Biochemist: A phenylalanine sits among leucines and charged side chains at this site on the target, an archaeal VapC9 PIN-like domain-containing protein.

The target sequence is: MKTIILDTNFLIYCAKYKIDFFTEIDRICLFPYKIKILDTTIKELEKVKPKELGLIKKLIIRIEIIKAQESYVDTELIRLSKEGYIIATEDNLLKKQLKDGIITVRQMKYLELK

The starting minibinder is: QEEDEEEEEFILNIYLRQYRRYRRRLRRRGRRALAEIRAAFFAFLSRRFPRVSDEDLLSYLDAVQ

Predicted complex (target, then binder):
């Protein structure tokens, strides 16, 4: 069982380009998984108030929100990645700190697991 | 707004694709399990899409293969 954590910029990007990440994750993840979101990611979305916030809330209504141990989102995502979690992110700086288990958007259209 | 309607259609289609995946996974559990998931999705969709008639929502769910 793998847990996939969706990052703030990943959610904004998918909402902006109307990417059904549920379908794409199911296509690329050939193993049992669950999708989750950090409570700190929700707080970040509420603070940033991206134009896409309304759509994001509808997209994630059925996704489990879990409590982060670290107050900084990137620090928590790096910690979880070291524990074997898969991180879905569009942050190039964060990706460089993650070695494997990364889901990214390609060509504004589909997802890739690295 | 026209963008709001397009957005609603996008979200509705996401939920219908989720229903299809659940339905296919539950097919082996029999008719009661399928009826329960249909009822749960209908209740969920009815609350989220009040401008879509119940008749249309049920039609969409029944069209899922």
């Amino acid at each position: 069982m793998k847990t996939i954590i969706l990052d703030t910029n990943f959610l904004i990007y998918c909402a902006k380009y109307k990417i059904d990440f549920f379908t794409e994750i199911d296509r690329i993840c050939l193993f049992p998984y669950k999708i989750k979101i950090l409570d700190t990611t929700i707080k970040e979305l509420e603070k940033v108030k991206p134009k896409e916030l309304g759509l994001i809330k509808k997209l994630i209504i059925r996704i489990e929100i879990i409590k982060a141990q670290e107050s900084y989102v990137d620090t928590e995502l790096i910690r979880l990645s070291k524990e074997g979690y898969i991180i879905a992110t569009e942050d190039n700086l964060l990706k460089k700190q993650l070695k494997d288990g990364i889901i990214t958007v390609r060509q504004m259209k589909y997802l890739e697991l690295k | 707004q026209e963008e709001d309607e397009e957005e609603e259609e996008f979200i509705l289609n996401i939920y219908l694709r989720q229903y299809r995946r659940y339905r296919r996974r539950l097919r082996r559990r029999g008719r009661r399990a399928l009826a329960e998931i249909r009822a749960a999705f209908f209740a969920f969709l009815s609350r989220r899409f009040p401008r879509v008639s119940d008749e249309d929502l049920l039609s969409y769910l029944d069209a899922v293969q």

How do they meet?

Structural biologist: All structures and binding effects here are computed predictions, not experimental measurements. On the binder's first helix, Glu7, Phe10 and Ile11 gather around target Leu55, Ile14 lies against target Phe22, and Tyr15 hydrogen-bonds to the backbone of target Lys58. Binder Arg17, Arg21 and Arg25 reach target Asp20, Thr23 and Asp26, respectively. From the second helix, Phe44 and Arg48 rest against target Ile61.

Biochemist: With I11L and F44M, is binding tightened or loosened?

Structural biologist: Seemingly neither, in the prediction, so the start remains the running best. Leu11 keeps isoleucine's contacts with target Leu55, Lys58 and Leu59. Met44 loses target Ile61 and only grazes Arg62, with no evident net cost.

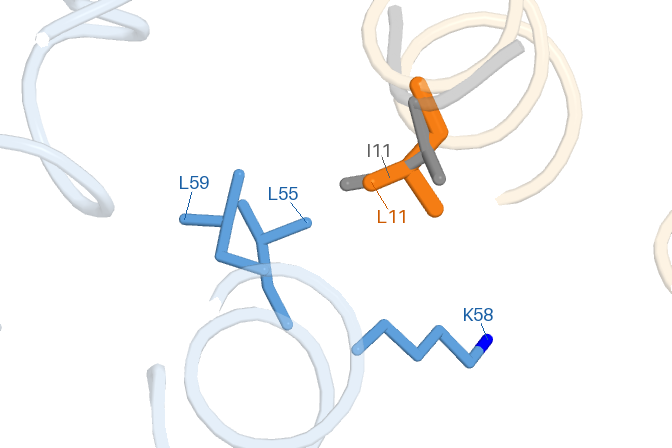
I11L beside target Leu55, Lys58 and Leu59, with the old side chain gray, the new one orange and target residues blue. In every panel, a dashed line is a polar contact in that particular model; the text goes by what most predictions agree on, which may be fewer bonds.

Biochemist: Can the design with E7D and F10D out-bind the running best?

Structural biologist: No, it is predicted to fall far short, with no reliable placement on the target. Binder Phe10 had covered target Lys18, Leu55 and Leu59. A carboxylate probably suits those leucines poorly, though the two mutations are not separated.

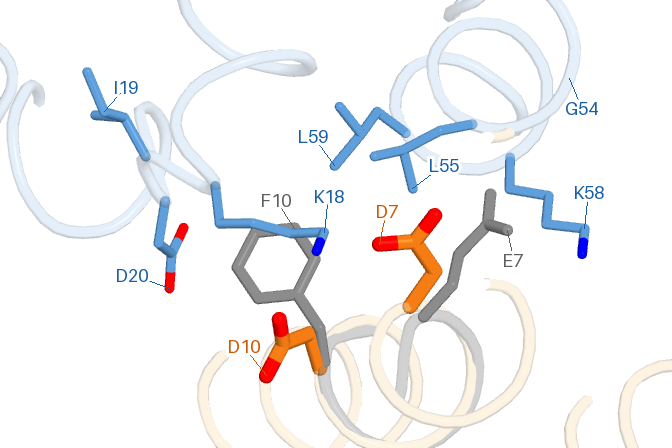
F10D and E7D, laid onto the earlier pose, near target Lys18, Leu55 and Leu59.

Biochemist: What should E7R with F44Y do to complex formation?

Structural biologist: It is predicted to be strongly disfavoured, and the binding geometry becomes uncertain. Binder Glu7 had touched target Leu55, and Phe44 target Ile61 and Arg62. Extra positive charge near the target's lysines, or a hydroxyl near its isoleucine, could be responsible.

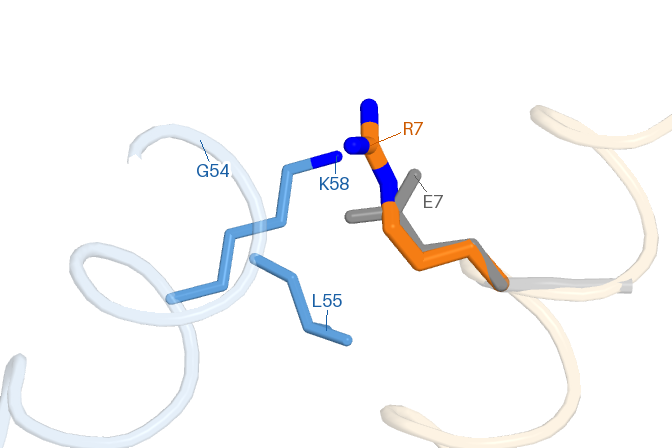
E7R, laid onto the earlier pose, near target Gly54, Leu55 and Lys58.

Biochemist: Summarise the binding consequence of Q1N with F10W.

Structural biologist: Enhanced binding is predicted, and both carry forward. Binder position 1 has no lasting contact either way. Trp10 keeps the phenylalanine's partners and adds target Ile19, so its broader ring is the likelier contributor.

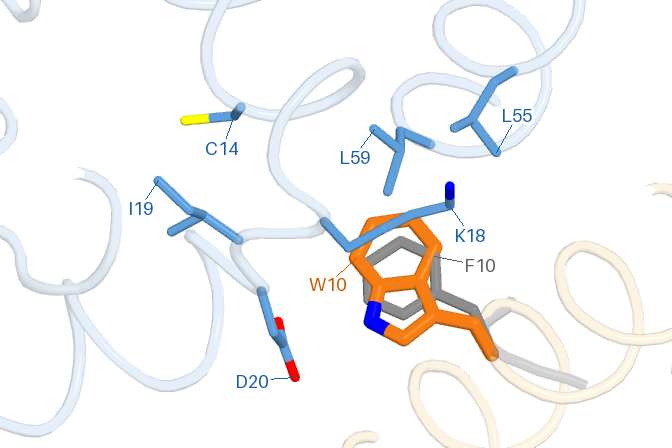
F10W among target Lys18, Ile19, Leu55 and Leu59.

Biochemist: Do E7D, I11M, R17M and R25M tighten or loosen binding?

Structural biologist: They loosen it greatly in the prediction, leaving no trustworthy pose. Methionines cannot replace the arginines' salt bridges to target Asp20 and Asp26. That may matter, but binder positions 7 and 11, beside target Leu55, change too.

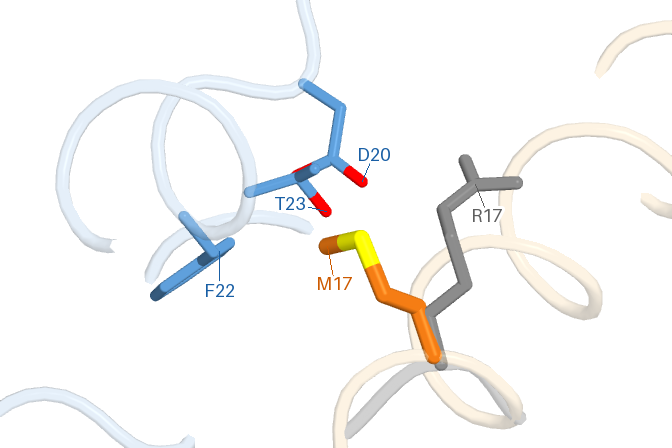
R17M, laid onto the earlier pose, near target Asp20, Phe22 and Thr23.

Biochemist: Can R48E out-bind the running best?

Structural biologist: Yes, by a large predicted margin, and it is kept. Arg48 had only brushed target Ile61 in the running best, whereas Glu48 settles against it. Binder Glu7 gains a salt bridge to target Lys18, and binder Gln18 meets target Phe22. The charge reversal plausibly relieves repulsion near target Lys58 and Arg62.

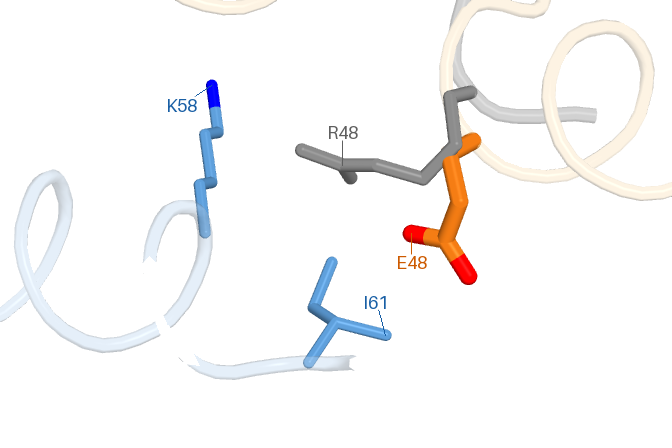
R48E beside target Lys58 and Ile61.

Biochemist: Predict the effect of E3V on complex formation.

Structural biologist: It is predicted to be favoured, making this the running best. Glu3, in the binder's opening loop, had no steady partner. Val3 reaches target Leu55 and Lys58, apparently extending the nonpolar contact surface.

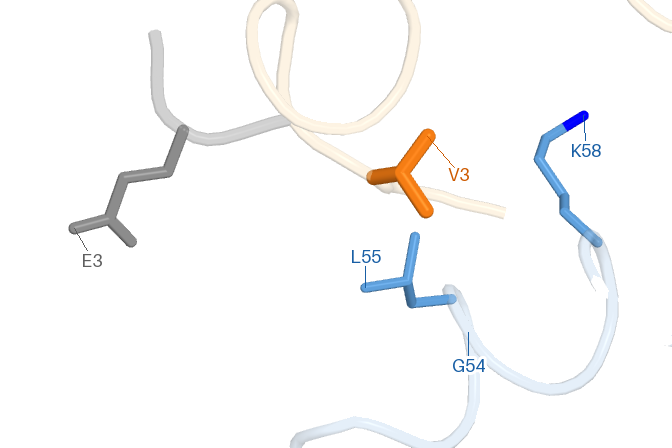
E3V near target Gly54, Leu55 and Lys58, with the old binder laid onto the new pose.

Biochemist: What is the binding consequence of E7D, I11V, Y22E and A40E?

Structural biologist: Enhanced binding, as modelled, and all four are retained. Asp7 forms a salt bridge with target Lys18, while the smaller Val11 gives up target Leu55. Glu22 and Glu40, on separate binder helices, both pair with target Arg62, which their predecessors scarcely reached. Binder Glu8 also pairs with target Lys58, although binder Arg25 loses its bridge. Charge matching probably helps, but no single mutation can take the credit.

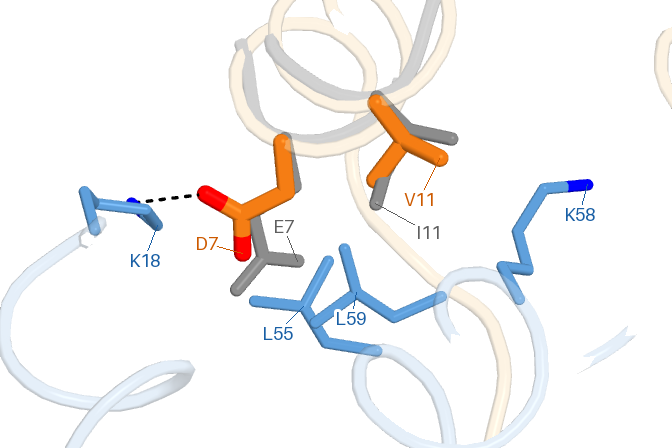
I11V and E7D beside target Lys18, Leu55, Lys58 and Leu59.

Biochemist: With I14V, R21L, F41L and F44W, is binding tightened or loosened?

Structural biologist: Much loosened, by the look of the prediction. Leu21 loses the hydrogen bond to target Thr23. Target Arg62 loses most of its contact with binder position 41, plus its polar links to binder Gln18 and Glu22. Those losses may explain it, since Val14 and Trp44 keep the old partners.

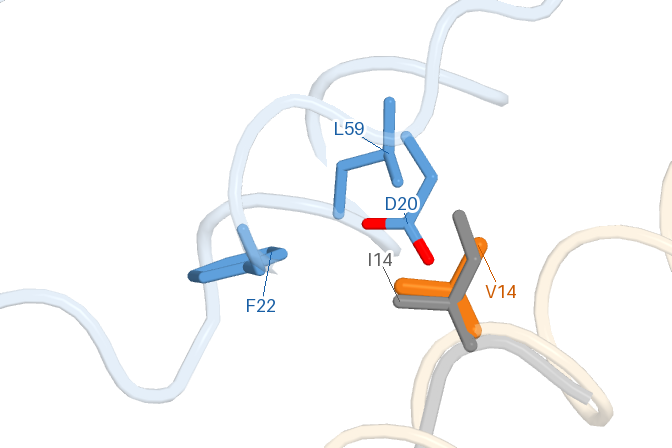
I14V beside target Asp20, Phe22 and Leu59.

Biochemist: Can W10L, Y15L, R17K and F41Y together beat the running best?

Structural biologist: No, predicted binding falls short. Leu10 retains only target Lys18, and Leu15 lacks the hydroxyl for bonding to the backbone of target Lys58 and Leu59. Lys17 preserves the bridge to target Asp20 and Tyr41 adds a hydrogen bond to target Arg62, seemingly without compensating.

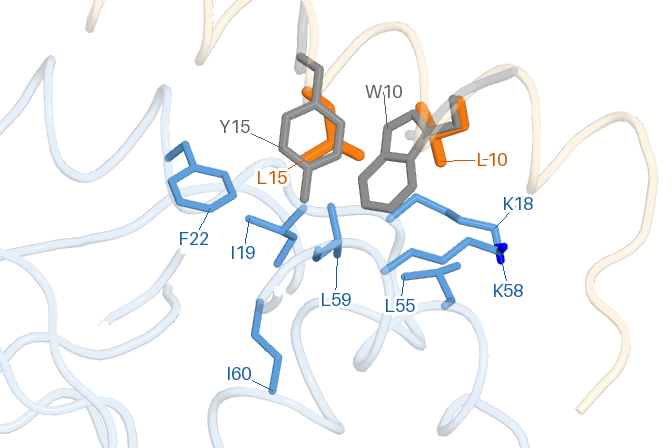
W10L and Y15L near target Lys18, Ile19, Leu55, Lys58 and Leu59.

Biochemist: How should W10Q with E48M affect complex formation?

Structural biologist: It is predicted to be heavily disfavoured. Gln10 loses target Ile19, Leu55 and Leu59. Met48 still touches target Ile61, but drops the backbone hydrogen bond with Lys58. Removing the ring and removing the negative charge could each contribute.

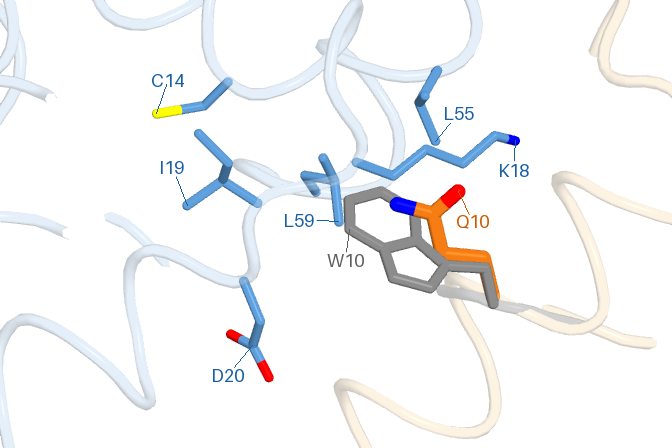
W10Q among target Lys18, Ile19, Leu55 and Leu59.

Biochemist: Sum up binding with V3L, W10F, E22M and F41L.

Structural biologist: Reduced binding is expected. Leu3 and Phe10 keep the existing partners, but Met22 forfeits the salt bridge to target Arg62, and Leu41 hardly reaches that residue. The contacts point toward a poorer fit around the arginine.

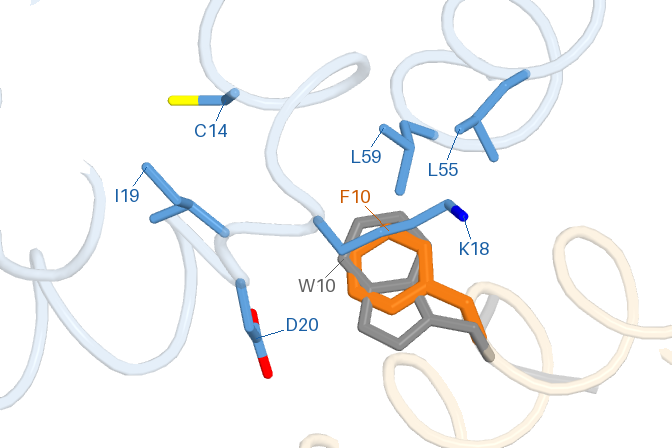
W10F among target Lys18, Ile19, Leu55 and Leu59.

Biochemist: Is binding tighter or looser with D7L, R21A, E22D and E40N?

Structural biologist: Looser, as computed. Asp22 still pairs with target Arg62, but Asn40 does not. Leu7 touches target Lys18 without a salt bridge, and Ala21 no longer reaches target Thr23 or Asp26. Any of these losses could matter.

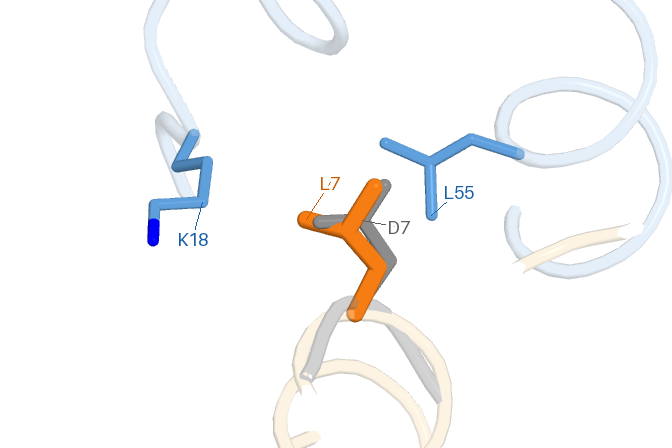
D7L beside target Lys18 and Leu55.

Biochemist: Can S46V out-bind the running best?

Structural biologist: No, it ties in the prediction and is not kept. This position on the binder's second helix makes no persistent target contact as serine or valine.

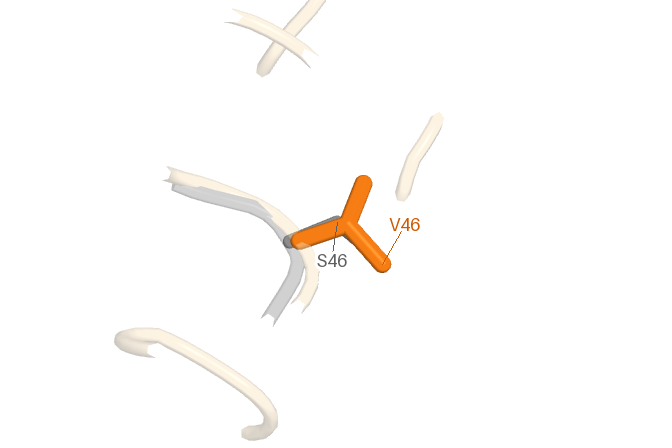
S46V, with no target residue close enough to draw.

Biochemist: What does R25A do to complex formation?

Structural biologist: It is predicted to leave it essentially unaffected, so the running best stands. Binder Arg25 has already lost its bridge to target Asp26, and alanine makes no steady contact either.

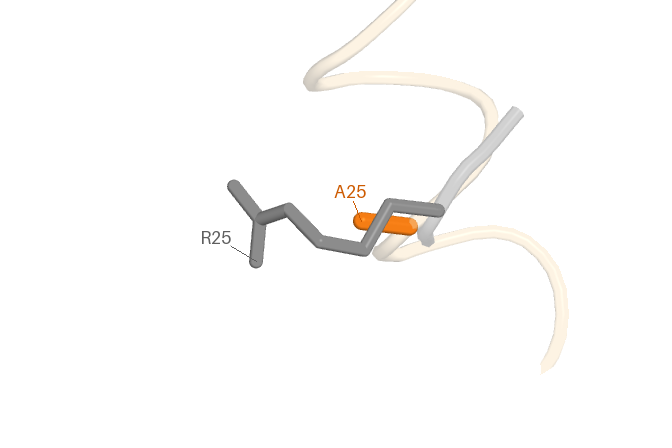
R25A, with no target residue near enough to show.

Biochemist: What follows for binding from I14R with F41W?

Structural biologist: Reduced binding is predicted, even though Arg14 adds a salt bridge to target Asp20 and Trp41 stays against target Arg62. Elsewhere, binder Val3 loses target Leu55 and binder Glu8 loses its bridge to target Lys58. The bulkier side chains may shift how the binder sits.

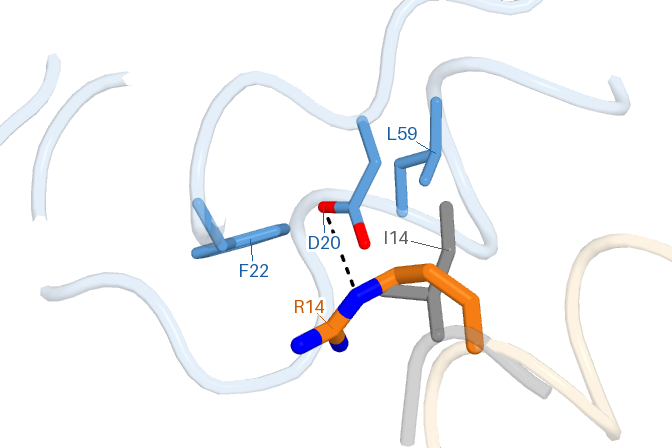
I14R beside target Asp20, Phe22 and Leu59.

Biochemist: With F44Y alone, is binding tightened or loosened?

Structural biologist: Sharply loosened, according to the prediction. Tyr44 keeps target Arg62 but loses Ile61. Binder Glu22 loses its bridge to target Arg62, and binder Tyr15 its hydrogen bond to target Leu59. The added hydroxyl seems poorly accommodated, which may also bear on the earlier design combining it with E7R.

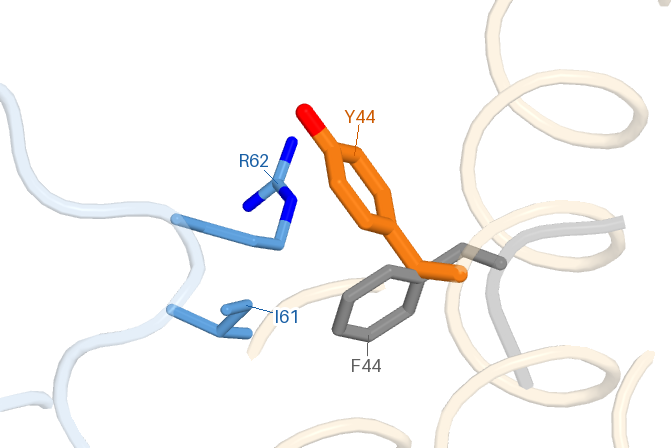
F44Y beside target Ile61 and Arg62.

Biochemist: Can R31E out-bind the running best?

Structural biologist: No, a tie is predicted, and it is left out. Neither side chain at this second-helix position holds a target contact, suggesting that added negative charge helps only where it is suitably placed.

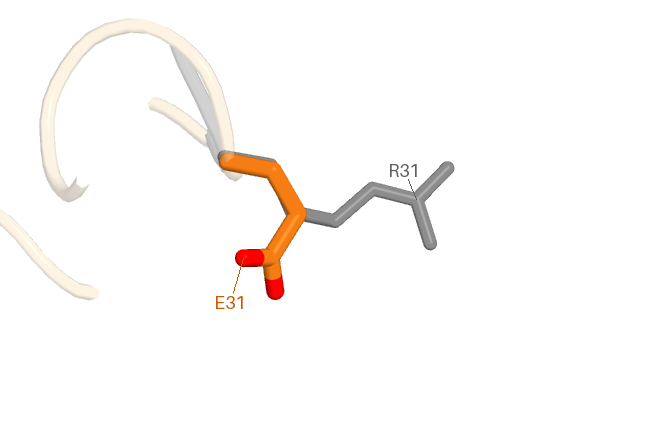
R31E, with no target residue within drawing range.

Biochemist: Which design is best overall?

Structural biologist: The one carrying Q1N, E3V, E7D, F10W, I11V, Y22E, A40E and R48E. It is predicted to bind far better than the start, with a confidently modelled interface.

Its sequence is: NEVDEEDEEWVLNIYLRQYRRERRRLRRRGRRALAEIRAEFFAFLSREFPRVSDEDLLSYLDAVQ

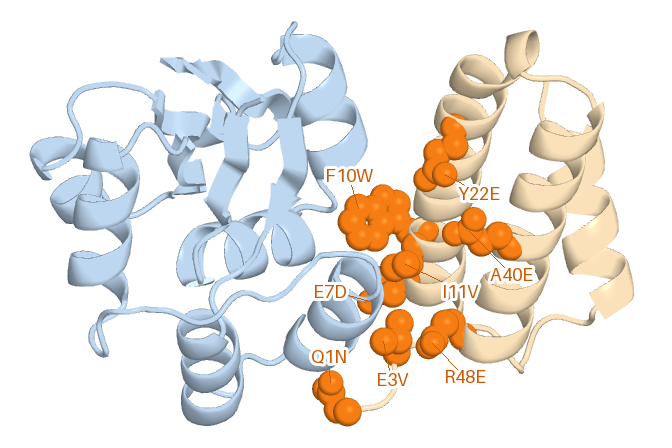
The whole final complex, with the target pale blue, the binder pale orange and side chains that differ from the start as orange spheres.

Biochemist: What does this target want from a binder?

Structural biologist: The predictions favour a nonpolar centre bordered by matched charges. That means a large aromatic at binder position 10, with tryptophan covering target Ile19, Leu55 and Leu59. Compact hydrophobic residues suit positions 3 and 11, beside target Lys58, and position 14, against target Phe22. Phenylalanines at binder 41 and 44 cover the target's Ile61 and Arg62 patch.

They also favour acidic side chains at binder 7, 8, 22, 40 and 48, near target Lys18, Lys58 and Arg62, though only Glu48's benefit is isolated. Binder Tyr15, Arg17, Gln18 and Arg21 supply further polar contacts in the best model.

They argue against tyrosine at 44 and arginine at 48. Less certainly, because those mutations come in groups, they disfavour a small or polar residue at 10, arginine at 14, and stripping away the partners of target Thr23 or Arg62.